The starting design is an antibody Fv directed at an excisionase-family DNA-binding protein from Actinoplanes. Every effect on binding described here, like every structure, is computed rather than measured. Residues are numbered sequentially along each chain, not by an antibody scheme.

Target sequence: MLCMTQVPPQETASKPELLTAKEAGEALGGVSDETVNRWARDGRIACITLPSGQRRFRREVIDAILAGNTAA

Starting design: VH: QVQLVQSGAEVKKPGSSVKVSCKTSGGTISNMYINWVRQAPGQGPEWMGRVLLGYGETNYAQKFQGRITITADKSTSTAYMELSSLTSEDTAIYYCARMPGGLYLYGFDYWGQGTLVTVSS VL: QSVLTQPPSASGTPGQRVTISCSGSSSNIGSSEVNWYQHLPGTAPKLLMSSDNIRASGVPARFSGSKSGTSASLAISGLRSEDEADYYCASFDDSLDSWVFGGGTKLTVL

Predicted structure:
């Protein structure tokens, strides 16, 4: 995780929880990593893009989606 | 209610730069992309790029790479778009627009009022 | 030139059903969802259809969308004079890594 040190502390947990696309998809109820990556590409779900081009997802973002907090 | 308010109209000379602001209110900024879209007279809308308001990550359309800089000021919930090396072809209405950070609505659901940028001598 | 292709104009009479087509490619409509925007002169575009066929808040049920292959269609049934506007399709293009729009269709209600 080459860019992790730029992420502000989010909670009292030992490390901010960053999910892979697969882990994010599992948390979202079985969405494939391919679909999660497409949503991130489109700007539908916020992500961190690593220098490798791989994506990581903050737990707080996933939790907000599950709670419906972004439905206006 | 989410609201996006943009800075006022600008008249610019060729070769100069313009910086347009977009202040947001409402919504969760950690998961909100602010997108910049322009529309020149007689043309369809053209996506320029976006910034994740809470974290500052950007993506730019290839056409504008090298001329565009999009930034975010988290403390004021404001996004900025700066376009350099202006020509008359950059005359357009510039919009900021939100992509909601959820799965229920997909698309640019809230737009700023638009900022007319006129490039002429 | 717009990446997505729309007819430049369409027309109908009140009560009629009108469709507006949007043609793209495998890098955009063929691999991503399609949005539709209604644009009244002097205002910002308004999100009309999300995710191919989901209406945005406040959009009447007489608006519907569909997608097949690399093409999409917006249908307006029960046409009304207030539907007279410009209509744009949009999709994300994975080869350009960008949102792309159609050139717009001006709908006239006769």
């Amino acid at each position: 995780m080459l860019c992790m040190t730029q992420v502000p502390p989010q909670e009292t947990a030992s490390k901010p929880e960053l999910l892979t696309a697969k882990e994010a998809g599992e948390a979202l109820g079985g969405v494939s990593d391919e679909t999660v990556n497409r949503w991130a590409r489109d700007g539908r779900i916020a992500c961190i893009t690593l220098p490798s081009g791989q994506r990581r997802f903050r737990r707080e973002v996933i939790d907000a989606i599950l709670a419906g907090n972004t439905a206006a | 209610q989410v609201q996006l308010v943009q800075s006022g109209a600008e008249v610019k000379k060729p070769g100069s730069s313009v910086k347009v602001s977009c202040k947001t209110s409402g919504g969760t900024i950690s998961n909100m992309y602010i997108n910049w879209v322009r529309q020149a007279p007689g043309q369809g809308p053209e996506w320029m790029g976006r910034v994740l308001l809470g974290y500052g990550e950007t993506n730019y359309a290839q056409k504008f790479q090298g001329r565009i800089t999009i930034t975010a000021d988290k403390s004021t919930s404001t996004a900025y778009m700066e376009l350099s090396s202006l020509t008359s072809e950059d005359t357009a209405i510039y919009y900021c627009a939100r992509m909601p950070g959820g799965l229920y609505l997909y698309g640019f659901d809230y737009w700023g009022q638009g900022t007319l940028v006129t490039v002429s001598s | 030139q717009s990446v997505l292709t729309q007819p430049p104009s369409a027309s109908g009479t009140p009560g009629q059903r009108v469709t507006i087509s949007c043609s793209g490619s495998s890098s955009n409509i063929g691999s991503s969802e399609v949005n539709w925007y209604q644009h009244l002169p002097g205002t910002a575009p308004k999100l009309l259809m999300s995710s191919d066929n989901i209406r945005a808040s406040g959009v009447p049920a007489r608006f519907s969308g569909s997608k097949s292959g690399t093409s999409a269609s917006l249908a307006i049934s029960g046409l009304r004079s207030e539907d007279e506007a410009d209509y744009y399709c949009a999709s994300f293009d994975d080869s350009l890594d960008s949102w792309v729009f159609g050139g717009g269709t001006k709908l006239t209600v006769l």

The Fv sits over the end of a target helix (Trp39 to Asp42), the loop that follows (Gly43 to Cys47), and a second helix bearing Glu60, Val61 and Ile65. Heavy-chain Asn31, Tyr33 and Leu52 gather around target Ala46, while heavy-chain Tyr55 reaches Arg58 and Glu60. From CDR-H3, Leu103 meets target Trp39 and Ile65, and Tyr106 lies across Asp42 and Arg44. Light-chain Glu33 and Asp94 form salt bridges with target Arg44 and Arg41, respectively. Each trial is compared with the parent, the highest-ranking design up to that point.

The first trial, heavy-chain Ser30Thr/Tyr33Gly in CDR-H1, is predicted to be deleterious. In the parent, Ser30 only grazes target Ala46, Glu60 and Val61, whereas the Tyr33 ring covers Gly43 and Ala46. The variant cannot be placed reliably, so its contacts are unknown. Loss of the ring is the more obvious suspect, but this trial cannot separate the two substitutions.

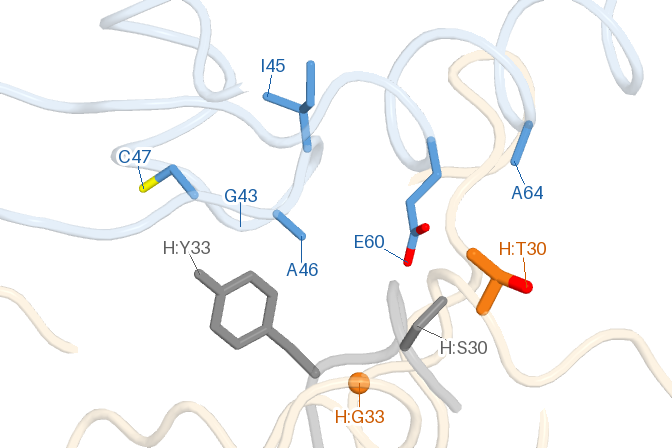
Heavy-chain Ser30Thr/Tyr33Gly near target Gly43, Ala46 and Glu60, with old side chains in gray, new ones in orange and target residues in blue. Only one of the repeated predictions is pictured each time, with dashes for its possible hydrogen bonds; the text counts only contacts that most of the models share.

Heavy-chain Leu103Asp ranks lower than the parent. The leucine rests against target Trp39 and Ile65, and its backbone hydrogen-bonds to Arg44. The model finds no dependable placement with aspartate, which would probably have to shed water to enter this hydrophobic patch while offering little nonpolar surface in return.

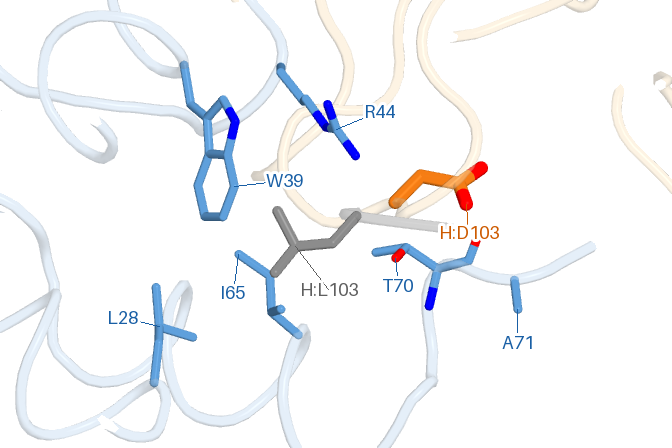
Heavy-chain Leu103Asp, laid onto the parent's pose, with target Trp39, Arg44 and Ile65.

With heavy-chain Tyr106Lys, the Fv is less likely to bind, by the model. Tyr106 hydrogen-bonds to target Asp42 and lies against both Asp42 and Arg44; the variant's position is uncertain. Lysine could in principle pair with the aspartate, but it gives up the broad ring and may bring positive charge too near the arginine.

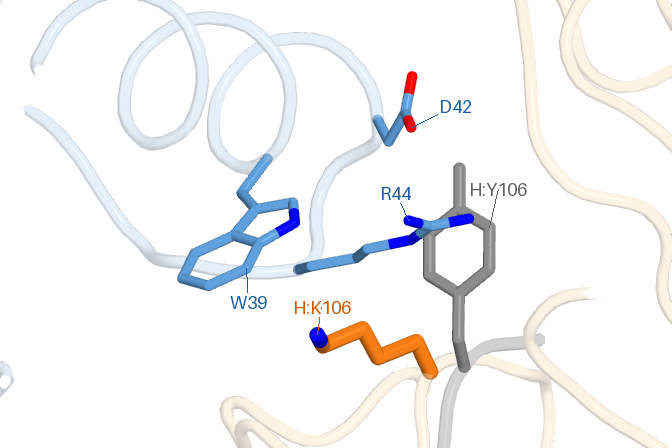
Heavy-chain Tyr106Lys beside target Trp39, Asp42 and Arg44.

Light-chain Asp94Arg, in CDR-L3, is predicted to be deleterious. Asp94 nestles against target Arg41 and forms a salt bridge with it. Reversing the charge plausibly turns attraction into repulsion, although the modelled complex is too uncertain to show this.

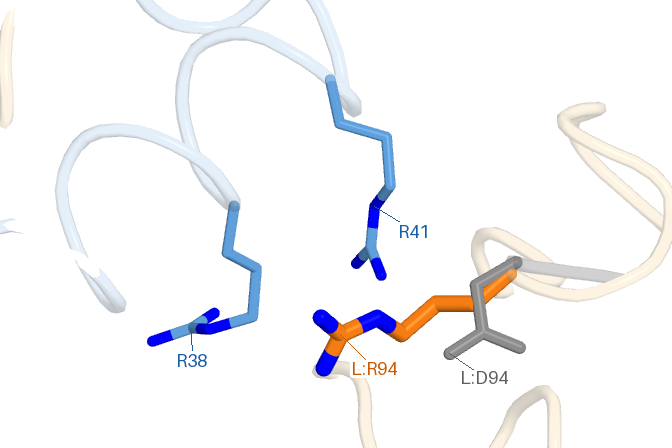
Light-chain Asp94Arg, laid onto the parent's pose, with target Arg38 and Arg41.

Heavy-chain Met99Asn, at the base of CDR-H3, is predicted to be beneficial. Methionine only brushes target Asp42, Gly43 and Arg44, while asparagine settles against Gly43. Elsewhere, heavy-chain Tyr33 gains a hydrogen bond to the Cys47 backbone, and Leu103 reaches Ile45. Heavy-chain Arg50 trades its hydrogen bond to the Asp42 backbone for one to the Ala40 backbone, and light-chain Trp99 loses its own to Asp42. A short polar side chain may suit the exposed backbone at this helix end better than a long nonpolar one. This variant becomes the parent.

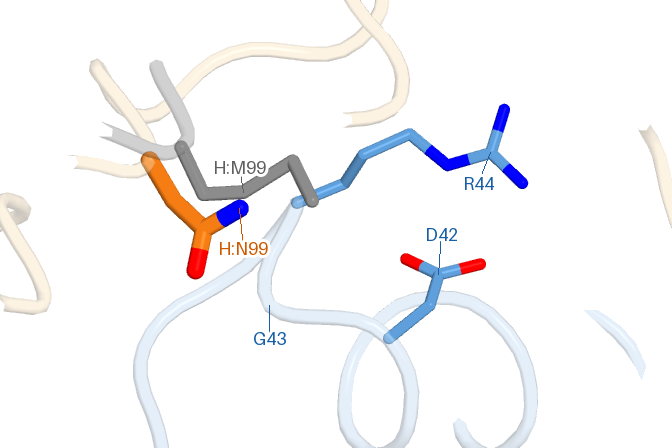
Heavy-chain Met99Asn next to target Asp42, Gly43 and Arg44.

Heavy-chain Gly101Leu ranks far lower than the new parent. Gly101 makes only glancing contact with target Arg44, and the leucine variant has no trustworthy placement. A faint contact does not guarantee spare room: leucine may crowd the target loop, or CDR-H3 may need a backbone shape that glycine adopts more easily.

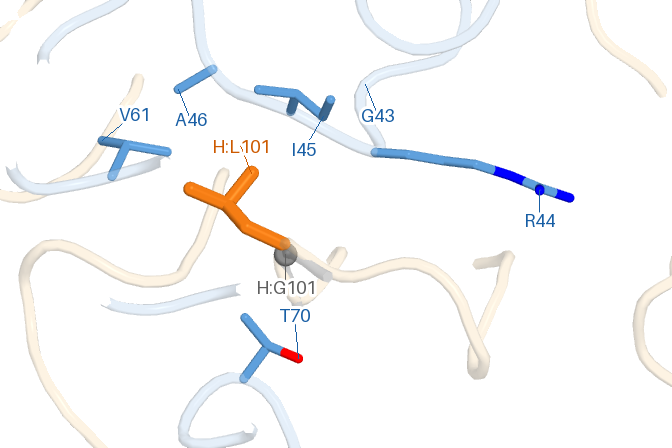
Heavy-chain Gly101Leu near target Gly43, Arg44, Ile45 and Ala46.

Heavy-chain Glu57Leu, in CDR-H2, is predicted to be strongly deleterious. Glu57 hydrogen-bonds to target Thr49 in the starting design, but in the current parent it forms a salt bridge with Arg58. Leucine can do neither, which may explain why the model no longer settles on a binding arrangement.

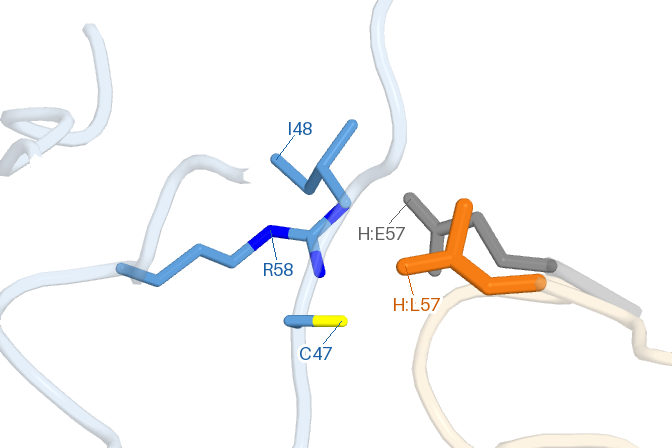
Heavy-chain Glu57Leu, laid onto the parent's pose, with target Cys47, Ile48 and Arg58.

Light-chain Asp97Trp makes the Fv less likely to bind, by the model. The aspartate is barely in reach of target Arg41, whereas tryptophan lies against it. Light-chain Ser32 and Ser51 gain hydrogen bonds to Arg41 and Arg44, respectively, and heavy-chain Glu57 meets Ile48, while light-chain Phe92 loses contact with Asp42. These mostly added contacts do not explain the drop. Removing a negative charge near Arg41 may cost more than the ring provides.

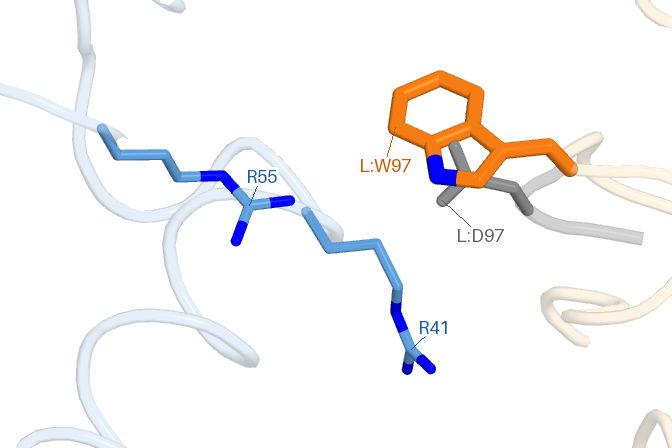
Light-chain Asp97Trp with target Arg41 and Arg55.

The trial of heavy-chain Leu105Asp with light-chain Phe92Gln ranks far lower. In the parent, Leu105 merely skims target Arg44, while Phe92 presses against Arg41 and Asp42. The variant's contacts cannot be read with confidence. Both substitutions replace hydrophobic side chains with polar ones, and either could disturb the interface or the loops supporting it.

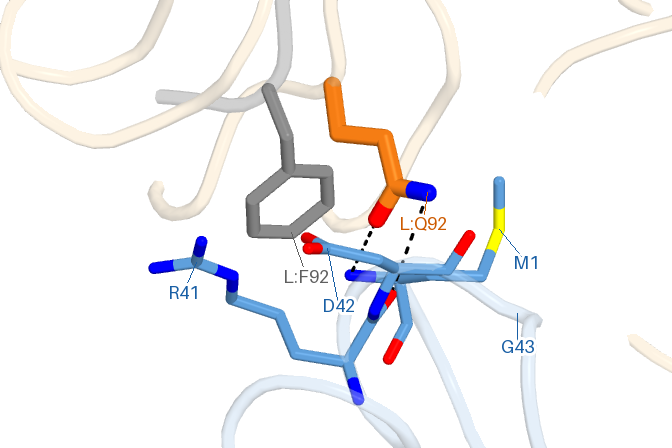
Light-chain Phe92Gln with target Arg41, Asp42 and Gly43.

Light-chain Glu33Ile, in CDR-L1, is predicted to be strongly deleterious. Glutamate forms a salt bridge with target Arg44, and with isoleucine the model cannot position the Fv reliably. As at heavy-chain position 57, the likely cost is leaving a target arginine without its acidic partner.

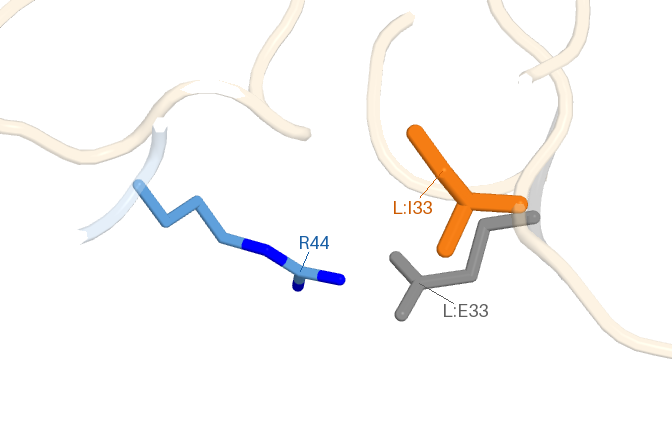
Light-chain Glu33Ile, laid onto the parent's pose, with target Arg44.

Heavy-chain Pro100Gly/Leu103Ile ranks higher. Neither proline nor glycine at position 100 contacts the target consistently. Ile103 keeps the leucine's contacts with target Trp39 and Ile65 but not Ile45, and heavy-chain Gly102 loses a backbone-to-backbone hydrogen bond with Arg44. The contacts therefore do not account for the gain. Glycine may let CDR-H3 relax, or isoleucine may fit the hydrophobic patch better, but neither is tested alone. Both substitutions pass into the new parent.

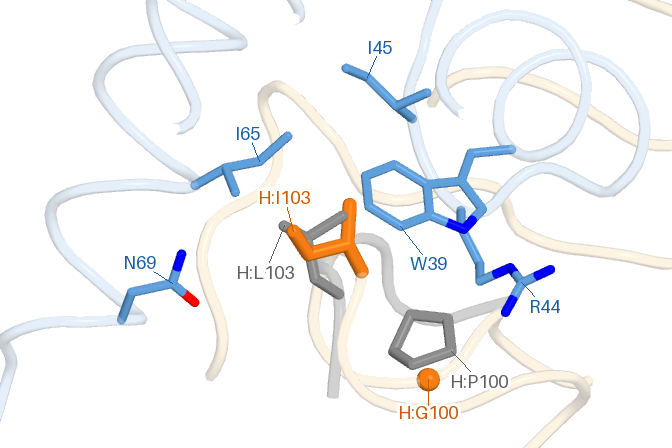
Heavy-chain Pro100Gly/Leu103Ile with target Trp39, Arg44, Ile45 and Ile65.

Heavy-chain Tyr104Gly/Tyr106Leu is predicted to be deleterious. Tyr104 touches and hydrogen-bonds to target Asn69, whereas glycine makes no lasting contact. Leu106 still meets Asp42 and Arg44, as the tyrosine does. In the light chain, Ser32 gains a hydrogen bond to Arg41 and Phe92 lets go of Asp42. The lost Asn69 interaction, a smaller side chain at 106 or a looser loop could each contribute.

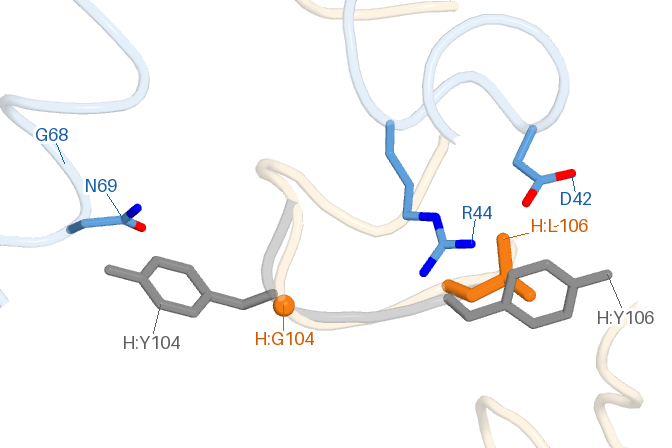
Heavy-chain Tyr104Gly/Tyr106Leu with target Asp42, Arg44 and Asn69.

For heavy-chain Asn31Met, the predicted effect is neutral. In this parent, Asn31 hydrogen-bonds to the backbone of target Arg44 and Ala46 and rests against Val61 and Ile65. Methionine gives up the hydrogen bonds and lies against Val61 and Ala64, while heavy-chain Tyr104 slips off Asn69. Nonpolar contact with the helix may roughly offset the lost polar interactions. The parent is retained.

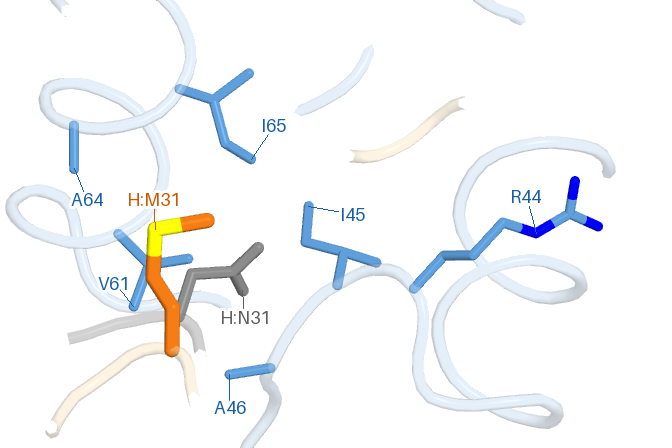
Heavy-chain Asn31Met with target Arg44, Ala46, Val61, Ala64 and Ile65.

Heavy-chain Tyr33Phe leaves the Fv far less likely to bind, by the model. Phenylalanine covers target Gly43 and Ala46 just as tyrosine does, and the only contact lost is between light-chain Trp99 and Asp42. That hardly explains so large a drop. The missing hydroxyl may matter: Tyr33 hydrogen-bonds to the Cys47 backbone in the Met99Asn trial, though that bond is not evident in the current parent.

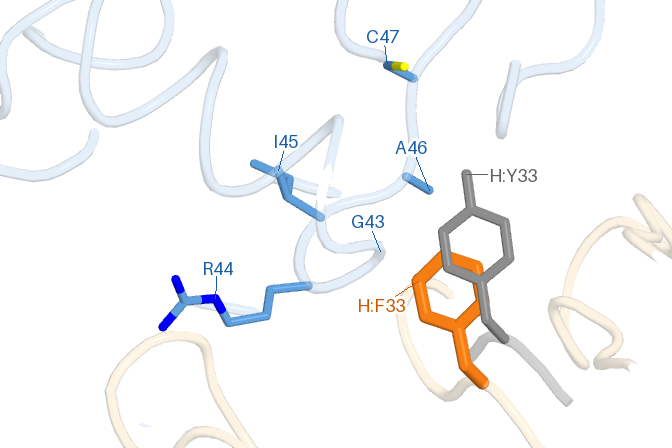
Heavy-chain Tyr33Phe along the target loop from Gly43 to Cys47.

Heavy-chain Asn31Asp ranks about level with the parent. Aspartate gives up the asparagine's backbone hydrogen bonds and its contacts with target Val61 and Ile65. It instead touches Ala46 and forms a salt bridge with Arg58, close to the like charge of Glu60. Heavy-chain Glu57 loses its own bridge to Arg58 and bonds to the Thr49 backbone, Tyr55 switches its hydrogen bond from Glu60 to Arg58, and Tyr104 leaves Asn69. The backbone of light-chain Asp94 gains a hydrogen bond to Arg41. Arg58 has changed partners, so the gains and losses probably cancel, and Asn31 stays.

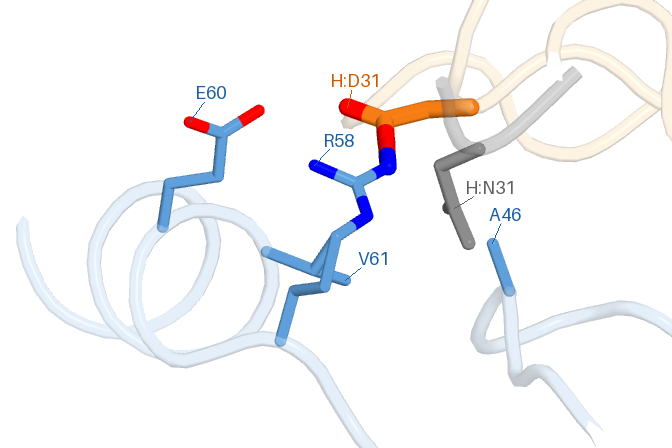
Heavy-chain Asn31Asp, with the old binder laid onto the new pose, beside target Ala46, Arg58, Glu60 and Val61.

Heavy-chain Tyr33Ser is predicted to be strongly deleterious. The ring over target Gly43 and Ala46 is gone, and no reliable complex emerges. Serine has a hydroxyl but little reach, while phenylalanine has the ring but no hydroxyl. Together with the earlier glycine-containing variant, these results suggest that the position needs both features.

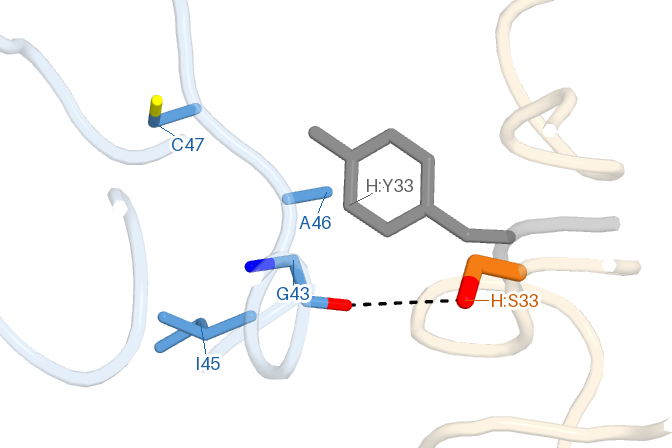
Heavy-chain Tyr33Ser with target Gly43, Ile45, Ala46 and Cys47.

Heavy-chain Leu52Phe, in CDR-H2, is predicted to be beneficial. Leucine contacts only target Ala46, while phenylalanine spans Ala46 and Val61. Heavy-chain Ile103 also reaches Ile45, although Tyr104 no longer rests on Asn69. The larger ring probably covers more of the nonpolar surface between the target's loop and helix. The substitution is kept.

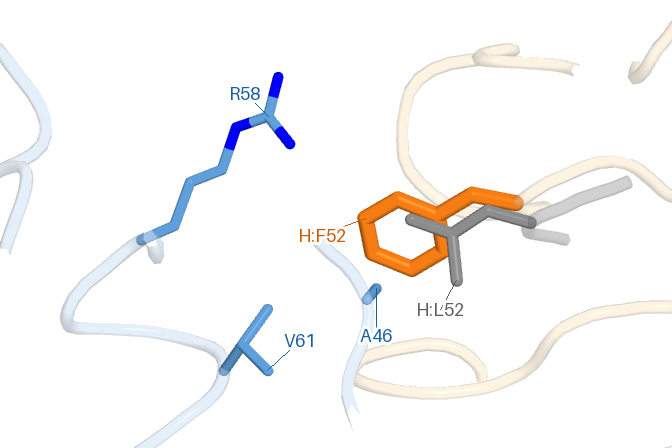
Heavy-chain Leu52Phe with target Ala46, Arg58 and Val61.

The best design overall carries heavy-chain Leu52Phe/Met99Asn/Pro100Gly/Leu103Ile and an unchanged light chain. It ranks far higher than the starting design, although its predicted interface is only moderately confident. In this complex, heavy-chain Asn99 also hydrogen-bonds to the backbone of target Asp42, and Thr28 to that of Asn69.

Final design: VH: QVQLVQSGAEVKKPGSSVKVSCKTSGGTISNMYINWVRQAPGQGPEWMGRVFLGYGETNYAQKFQGRITITADKSTSTAYMELSSLTSEDTAIYYCARNGGGIYLYGFDYWGQGTLVTVSS VL: QSVLTQPPSASGTPGQRVTISCSGSSSNIGSSEVNWYQHLPGTAPKLLMSSDNIRASGVPARFSGSKSGTSASLAISGLRSEDEADYYCASFDDSLDSWVFGGGTKLTVL

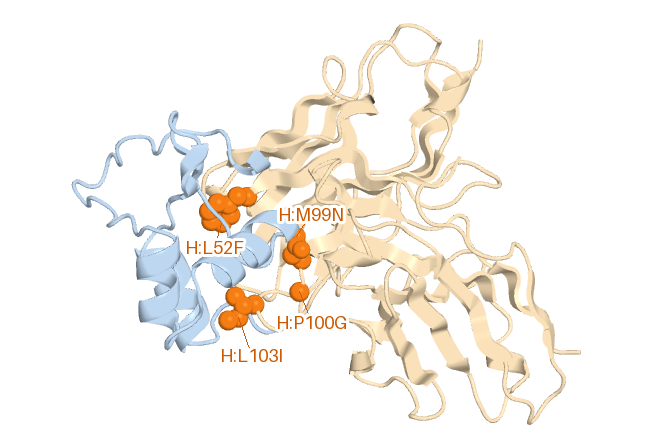
The whole final complex, with the target in pale blue, the binder in pale orange and the side chains that differ from the start as orange spheres.

Against this target, the predictions favor an acidic partner for each arginine in the site: light-chain Asp94 for Arg41, light-chain Glu33 for Arg44 and heavy-chain Glu57 for Arg58. They favor hydrophobic side chains over the nonpolar patches, with isoleucine or leucine at heavy-chain 103 against Trp39 and Ile65, and phenylalanine at heavy-chain 52 across Ala46 and Val61. Along the target's Asp42 to Ala46 stretch, they prefer tyrosine specifically at heavy-chain 33, a compact polar asparagine at 99 and glycine at 101. Heavy-chain Gly100 is supported only in combination with Ile103. Heavy-chain Tyr106 and light-chain Phe92 are worth keeping beside Asp42, though the evidence for Phe92 comes from a paired substitution. Heavy-chain 31 is tolerant, with asparagine, methionine and aspartate ranking alike.

The changes to avoid, by these predictions, are removing or reversing the acidic charges facing the arginines, placing a charge in the Trp39 patch, trimming heavy-chain Tyr33, and adding bulk at heavy-chain 101 or light-chain 97 merely because the existing side of the interface looks sparse.